The site addressed here on YebF, a protein from Enterobacterales, posed a mixed chemical problem. Its loops carried several glutamates, while aromatic and aliphatic side chains lay exposed on neighbouring helices and strands, so an antibody Fv had to accommodate both negative charge and nonpolar surface. Nothing was measured in the lab: the structures were modelled, and each effect was called from the predicted interface.

Target sequence: MKKFILLTLLCFPGIALSATKTPSQKALDYCATVDSWAAQKVIDAELRKGKELDREKATASLINRTKLVSGKNAIQLGEWGQLYTQTIEVSVPYIDNQKKPMRLIVSSIISAEECSLTEPAYVDMTLGDYTSHQK

Starting Fv: VH: QVQLVQSGAEVKKPGSSVKVSCKASGYIPLGNGAHWVRQAPGQGLEWIGYIHDILDKTEYNQKFKDKATITADESTNTAYMELSSLRSEDTAVYYCARLGHIDHYWGQGTLVTVSS VL: DIQMTQSPSTLSASVGDRVTITCSASSSLEILHWYQQKPGKAPKLLIYTISNLESGVPARFSGSGSGTEFTLTISSLQPDDFATYYCHQNVFLPYTFGQGTKVEVK

Backbone model:
């Protein structure tokens, strides 16, 4: 019985490094999902242009999140706390599944309190024949 | 489109309590910050507090700390505010709101009337 | 607490007038918003982050300012603009509103 307890304790350190996230890290991770305000805003912008996109099948992934600094100093903003520049890729299929998904690169300022403190800047990075050959 | 729909008007007696609900629809969850604002008859706007469910954080204006209790139910995308020990000066319209940096949404307001 | 004092508290104006409302904060702010409210309605965002016009808001509305002094301007007042206006800060707890400026028919 004592040896099994020791083995269980030895397994926890590795799991603890990967098992739980702080509330702040969970909030930042949420800001990189398709459900985030920034992702939804750019999907809406493209839908308003008349693109026949399937929002329900959209996905997002984190490209980069970098702490915002001015020289040596971290940039914080009152209750919003530490600010970050975040860039995500949003992939939005068309309702016509014969079309390549629209690929949007989306950048904004975020914090753990708010997934977009700026209007998201984005660019359509849908690759033509190159992307279609790999899929 | 985010829409915030609040529970209906309430008439309460002094000393009782009331719980106002605020349900968000659309694709932006209230768990990422839900705020409550009071407006007494003929008066301005007063921020009561907010809940950020993801951050496990609730903050109150000190004026309302012993009056209001703000909670959220992530599963129903609903925020709540309970007012305790009601007095006549608690008669007001109570708004729920999303008061983000660039995204500002308001519920229709809930009139709470406290009278004998 | 950041106190915000609007001036004037009440303003009588006619259609076509240029209307200027000021908001003075007790501490320096980098972010301030302006709301319009009509009787029986929730507040409506007009200007976010000092000078950015919210989508769907007429171009006759503008905002400016820095530090502790901020201004909302209506270049040519329209009948739809008779309302109460509030400045708002949401950066430092507790979040606060100005006391309001009622713009009414002269």

Heavy-chain residues are prefixed H:, light-chain residues L:, and target residues have no prefix. Numbering runs sequentially along each chain and follows no antibody scheme. Each candidate was built on and compared with the working design, the best so far, which at first was the starting Fv.

## H:Y27T and L:I31L

In CDR-H1, H:Y27 lay against Q40 and R55 and hydrogen-bonded to D44, while L:I31 in CDR-L1 touched L77. The variant with H:Y27T and L:I31L was predicted to bind about as strongly, and it was not kept. Threonine reached only Q40, leucine preserved the L77 contact, and L:E30 also met L77. The tyrosine's longer reach seemed dispensable, although light-chain compensation could not be excluded.

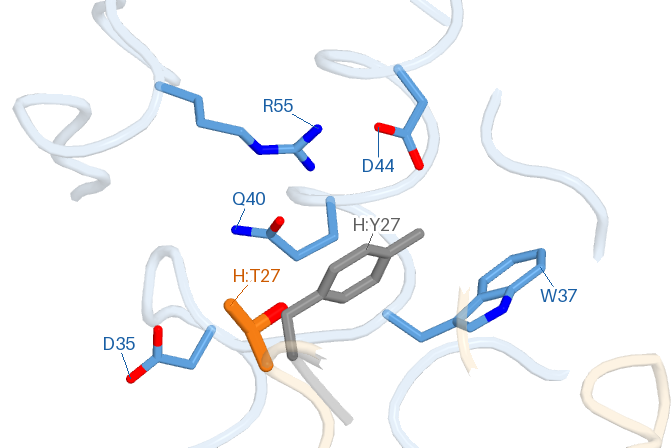
H:Y27T near D35, W37, Q40, D44 and R55, with the old side chain gray, the new one orange and target residues blue. The close-ups each come from a single predicted structure, whose polar contacts are dashed; only those that persist from model to model count as bonds in the text.

## H:H52Q and L:N90T

This candidate combined H:H52Q in CDR-H2 with L:N90T in CDR-L3. The histidine rested on E113 and hydrogen-bonded to its backbone, whereas the asparagine only grazed W80. Under these mutations, predicted binding was worse, and both were dropped. Glutamine retained the hydrogen bond but not the packing, and H:K57 lost its salt bridge to E79. New contacts from the L:T90 backbone to W80 and from L:E30 to L77 did not make up the difference. Losing the ring against E113 may have mattered, but neither mutation was tested alone.

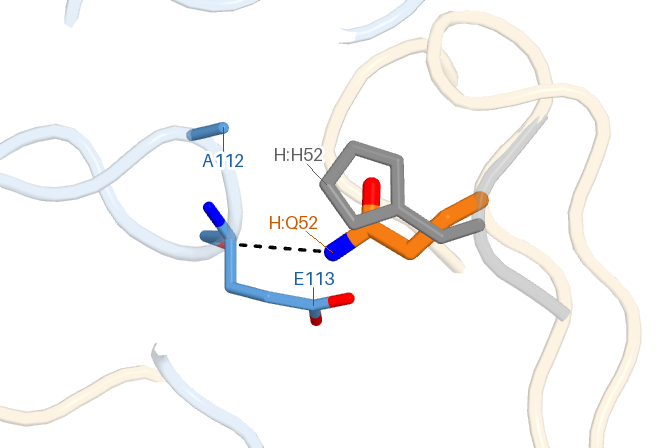
H:H52Q beside A112 and E113.

## H:Y50R

H:Y50R replaced a CDR-H2 tyrosine that hydrogen-bonded to E113. The computed verdict was neutral for binding, so tyrosine stayed. Arginine formed a salt bridge with E113, while the bridge from H:K57 to E79 disappeared. One ion pair may simply have been traded for another.

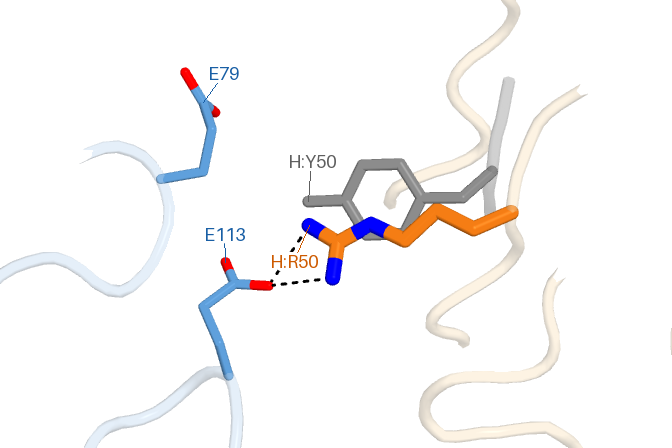
H:Y50R with E79 and E113.

## L:L93G

L:L93G removed a CDR-L3 side chain that leaned on E79. With this mutation, the modelled complex stayed about as stable as before, and the working design was unchanged. The glycine backbone hydrogen-bonded to E79, L:Y95 packed against the same residue, and H:N32 met Y30. These contacts plausibly stood in for the leucine.

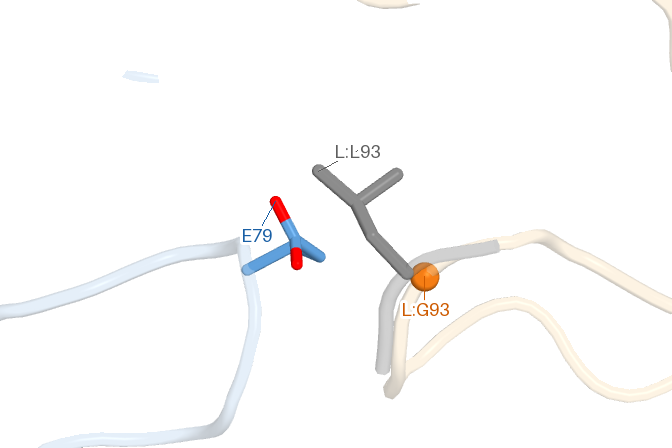
L:L93G next to E79.

## H:Y105F and L:Y48F

H:Y105F and L:Y48F each removed a hydroxyl, one from a CDR-H3 tyrosine on W37 and the other from a framework tyrosine with no lasting target contact. The variant was expected to bind about equally well and was set aside. H:F105 still lay on W37, L:F48 remained out of contact, and H:N32 reached Y30. Neither hydroxyl appeared necessary.

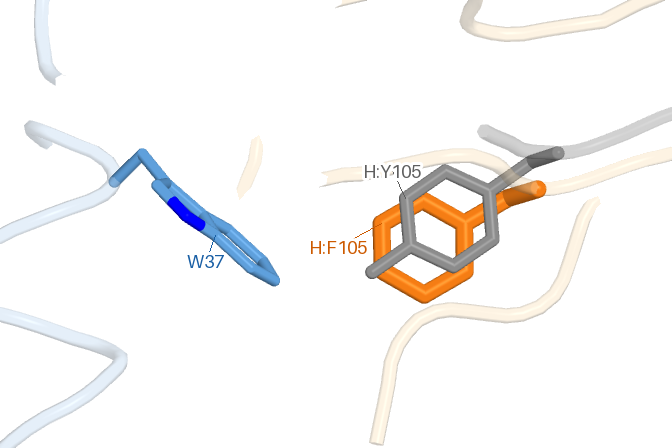
H:Y105F with W37.

## L:V91D

L:V91D put an acid in CDR-L3, where valine had touched L77 and W80 and shared a backbone hydrogen bond with E79. Under L:V91D, predicted binding was essentially unaffected, and valine was retained. Aspartate lost the packing but kept the backbone bond. Contacts appeared from L:N90 to W80, L:Y95 to E79 and H:I102 to L117, while H:K57 released E79. The position probably tolerated the change because its hydrogen bond did not depend on the side chain.

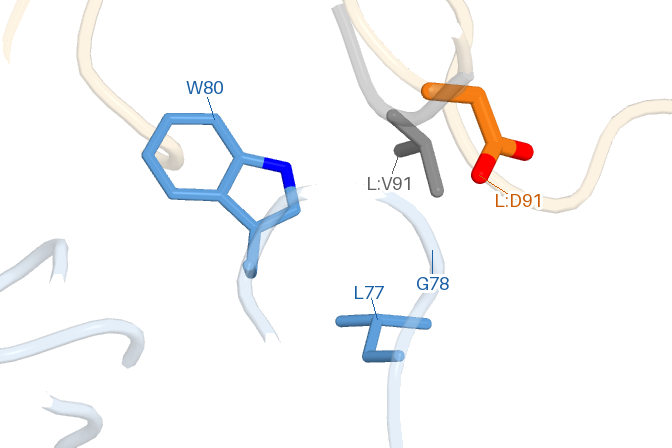
L:V91D alongside L77, G78 and W80.

## H:K57N

H:K57N altered the CDR-H2 lysine that formed salt bridges with both E79 and E113. The mutation was computed to be strongly destabilizing for binding and was rejected. The shorter, uncharged asparagine hardly reached E113, and H:P29 also came off Y30. Since earlier candidates had lost the E79 bridge without penalty, the likeliest cause was the loss of the remaining charge pairing with E113.

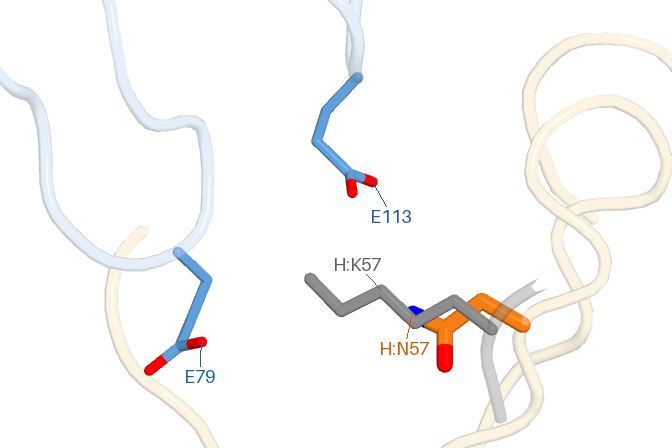
H:K57N with E79 and E113.

## H:Y50A and H:I54Y

H:Y50A and H:I54Y both fell in CDR-H2, where the tyrosine bonded to E113 and the isoleucine sat against the helix bearing K26, A27 and Y30. Owing to the pair, the complex weakened in the prediction, and neither was kept. H:Y54 held the same helix contacts, but H:A50 no longer engaged the target. The hydrogen bond from H:H52 to E113 vanished, as did the salt bridges from H:K57 to E79 and H:R98 to E114. Disruption of this polar network probably outweighed new contacts from H:N32 to Y30 and L:Y48 to E119, though either mutation could have caused it.

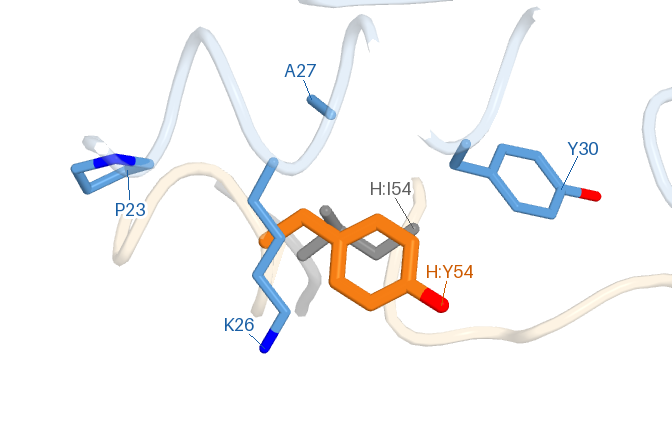
H:I54Y with P23, K26, A27 and Y30.

## H:I28V

H:I28V shortened a CDR-H1 side chain that touched W37. The variant was predicted to bind about as tightly, and isoleucine stayed. Valine made no consistent target contact, suggesting that this contact with the tryptophan had contributed little.

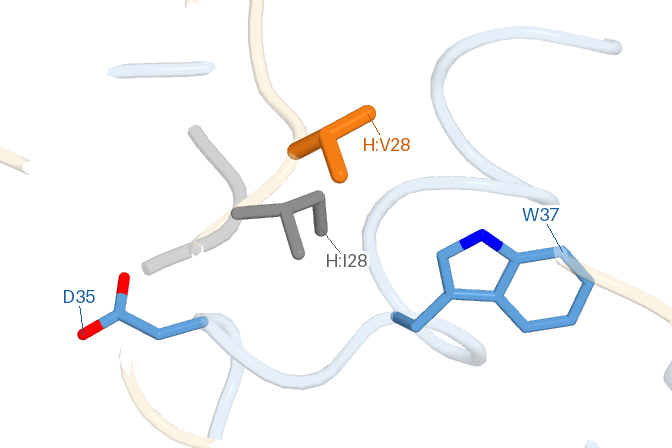
H:I28V near D35 and W37.

## H:L55F and H:Y105S

H:L55F changed a CDR-H2 leucine lodged among S24, A27, A112 and E113, and H:Y105S removed the CDR-H3 ring on W37. Under the two mutations, modelled binding was poorer, and the candidate was discarded. The Fv shifted on the target, leaving phenylalanine on just P23 and A27 and serine out of contact. H:P29 moved from Y30 to W37, H:L30 met Y30, and the H:H101 backbone bonded to E114, while H:I54 left K26 and H:K57 left E79. Phenylalanine may have fitted poorly between helix and loop, but its effect could not be separated from that of the serine.

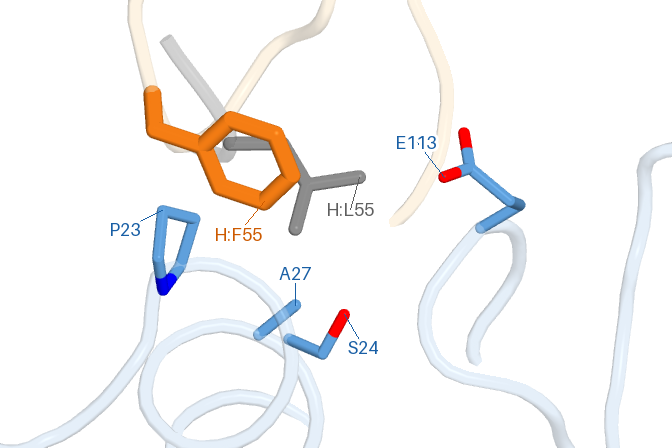
H:L55F with P23, S24, A27 and E113, the old binder superimposed on the new pose.

## H:I102K

H:I102K introduced a positive charge in CDR-H3, where isoleucine lay along T118 and E119. The predicted effect on binding was neutral, so it was not adopted. Lysine kept that packing, added W37 and S116, hydrogen-bonded to S116 through its backbone and formed a salt bridge with E119. H:N32 also met Y30. The extra contacts did not explain the flat result, though the cost of stripping water from charged groups may have offset them.

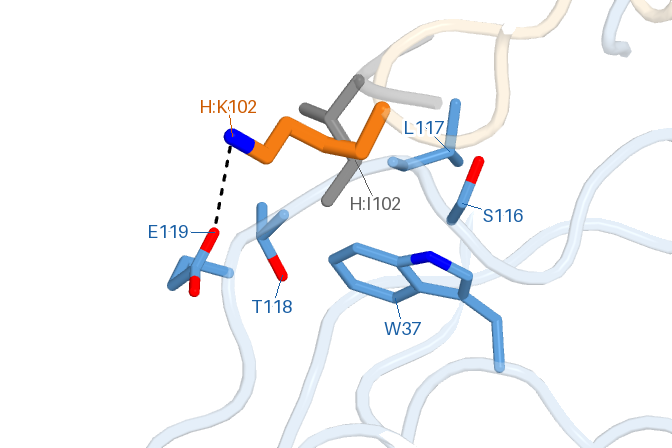
H:I102K among W37, S116, L117, T118 and E119.

## H:I102T

H:I102T placed a small polar residue at the same position on T118 and E119. After this change, the computed complex held together about as before, and isoleucine again remained. Threonine preserved the packing and made hydrogen bonds with W37, K41 and the S116 backbone. All three residues tried here touched T118 and E119, which suggested that the added polar bonds brought little net benefit.

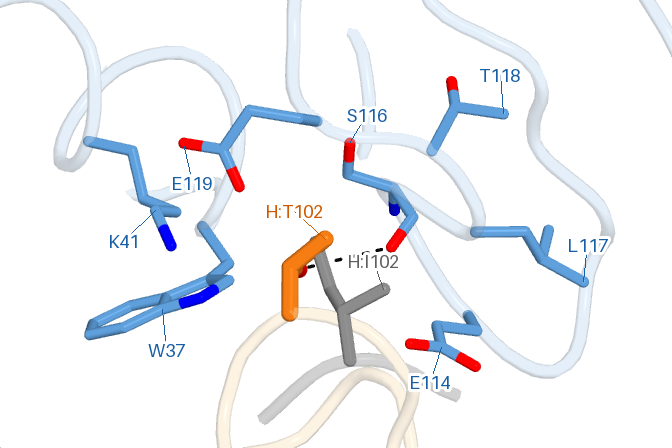
H:I102T among W37, K41, E114, S116, L117, T118 and E119.

## H:I54L

H:I54L moved the branch point of the CDR-H2 side chain resting on K26, A27 and Y30. This variant was predicted to bind more strongly and became the working design. Leucine kept A27 and Y30 but gave up K26, and H:I102 gained L117. A subtle reseating of the Fv may have helped, but the contacts offered no clear explanation.

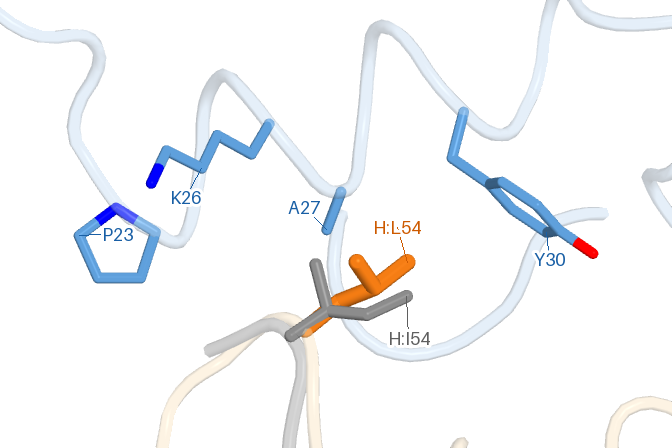
H:I54L with P23, K26, A27 and Y30.

## H:P29A and H:L54I

H:P29A replaced a CDR-H1 proline that touched Y30, while H:L54I reversed the previous mutation at the leucine on A27 and Y30. Under this pair, predicted binding improved, and both were carried forward. Isoleucine regained K26, H:I102 lost L117, and alanine merely brushed Y30. The candidate differed from the starting Fv only by H:P29A, so the gain over the start belonged to that mutation. Removing proline's backbone constraint may have let the loop settle more comfortably, since alanine added no contact of its own.

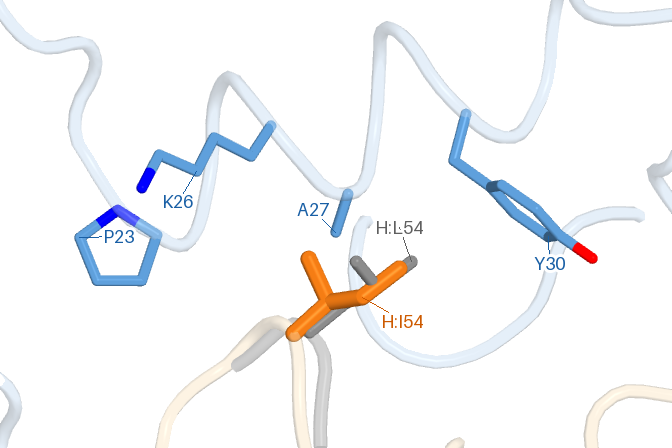
H:L54I with P23, K26, A27 and Y30.

## H:H101I

H:H101I changed a CDR-H3 histidine that, in the working design, packed against W80 and L117 and hydrogen-bonded to the L117 backbone. The computed verdict was stabilizing for binding, and the mutation was kept. Isoleucine gave up the hydrogen bond but held both packing contacts. H:I102 regained L117, H:L55 reached P23, and H:Y27 exchanged R55 for K41. An aliphatic side chain probably suited this nonpolar patch better than a polar ring.

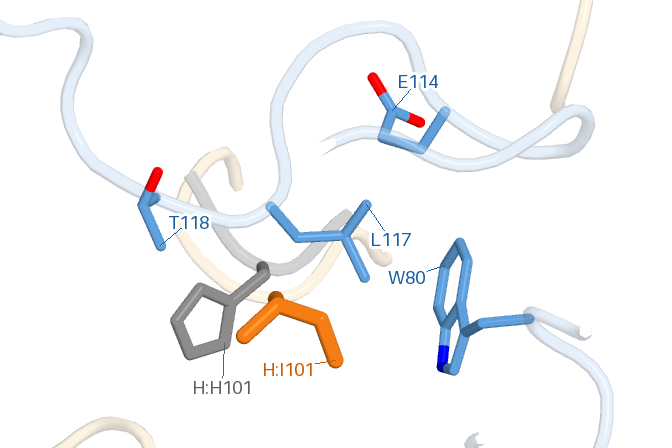
H:H101I with W80, E114, L117 and T118.

## What the predictions favored

The best design carried H:P29A and H:H101I. It was predicted to bind far better than the starting Fv, and its interface was modelled with confidence.

Final Fv: VH: QVQLVQSGAEVKKPGSSVKVSCKASGYIALGNGAHWVRQAPGQGLEWIGYIHDILDKTEYNQKFKDKATITADESTNTAYMELSSLRSEDTAVYYCARLGIIDHYWGQGTLVTVSS VL: DIQMTQSPSTLSASVGDRVTITCSASSSLEILHWYQQKPGKAPKLLIYTISNLESGVPARFSGSGSGTEFTLTISSLQPDDFATYYCHQNVFLPYTFGQGTKVEVK

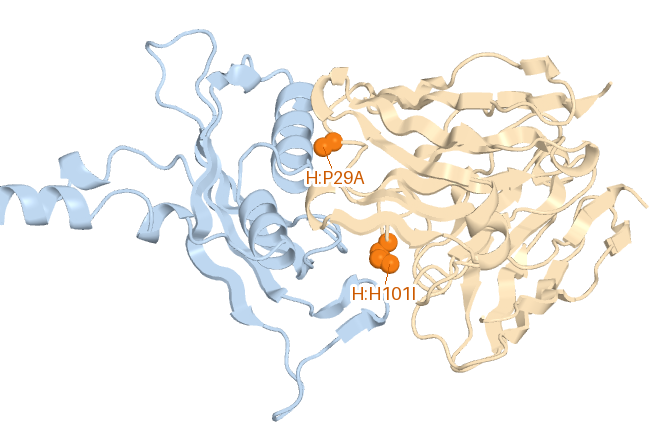
The whole final complex, with the target pale blue, the binder pale orange and side chains that differ from the start as orange spheres.

The predictions favored a focused polar network on the acidic loop. H:K57 supplied a long, positive side chain for E113, supported by hydrogen bonds from H:Y50 (where arginine also served) and H:H52, while H:R98 paired with E114. Around that network they favored aliphatic packing: isoleucine at H:101 on W80 and L117, isoleucine or leucine at H:54 on A27 and Y30, and leucine at H:55 between helix and loop. Alanine was preferred to proline at H:29.

CDR-L3 held E79 through the backbone of L:91 and tolerated side-chain changes there and at L:93, while extra polar contacts from H:102 brought no predicted gain. The clearest thing to avoid was replacing H:K57 with a short, neutral residue. On the weaker evidence of paired mutations, the predictions also discouraged removing the rings at H:50, H:52 and H:105 or placing aromatics at H:54 and H:55.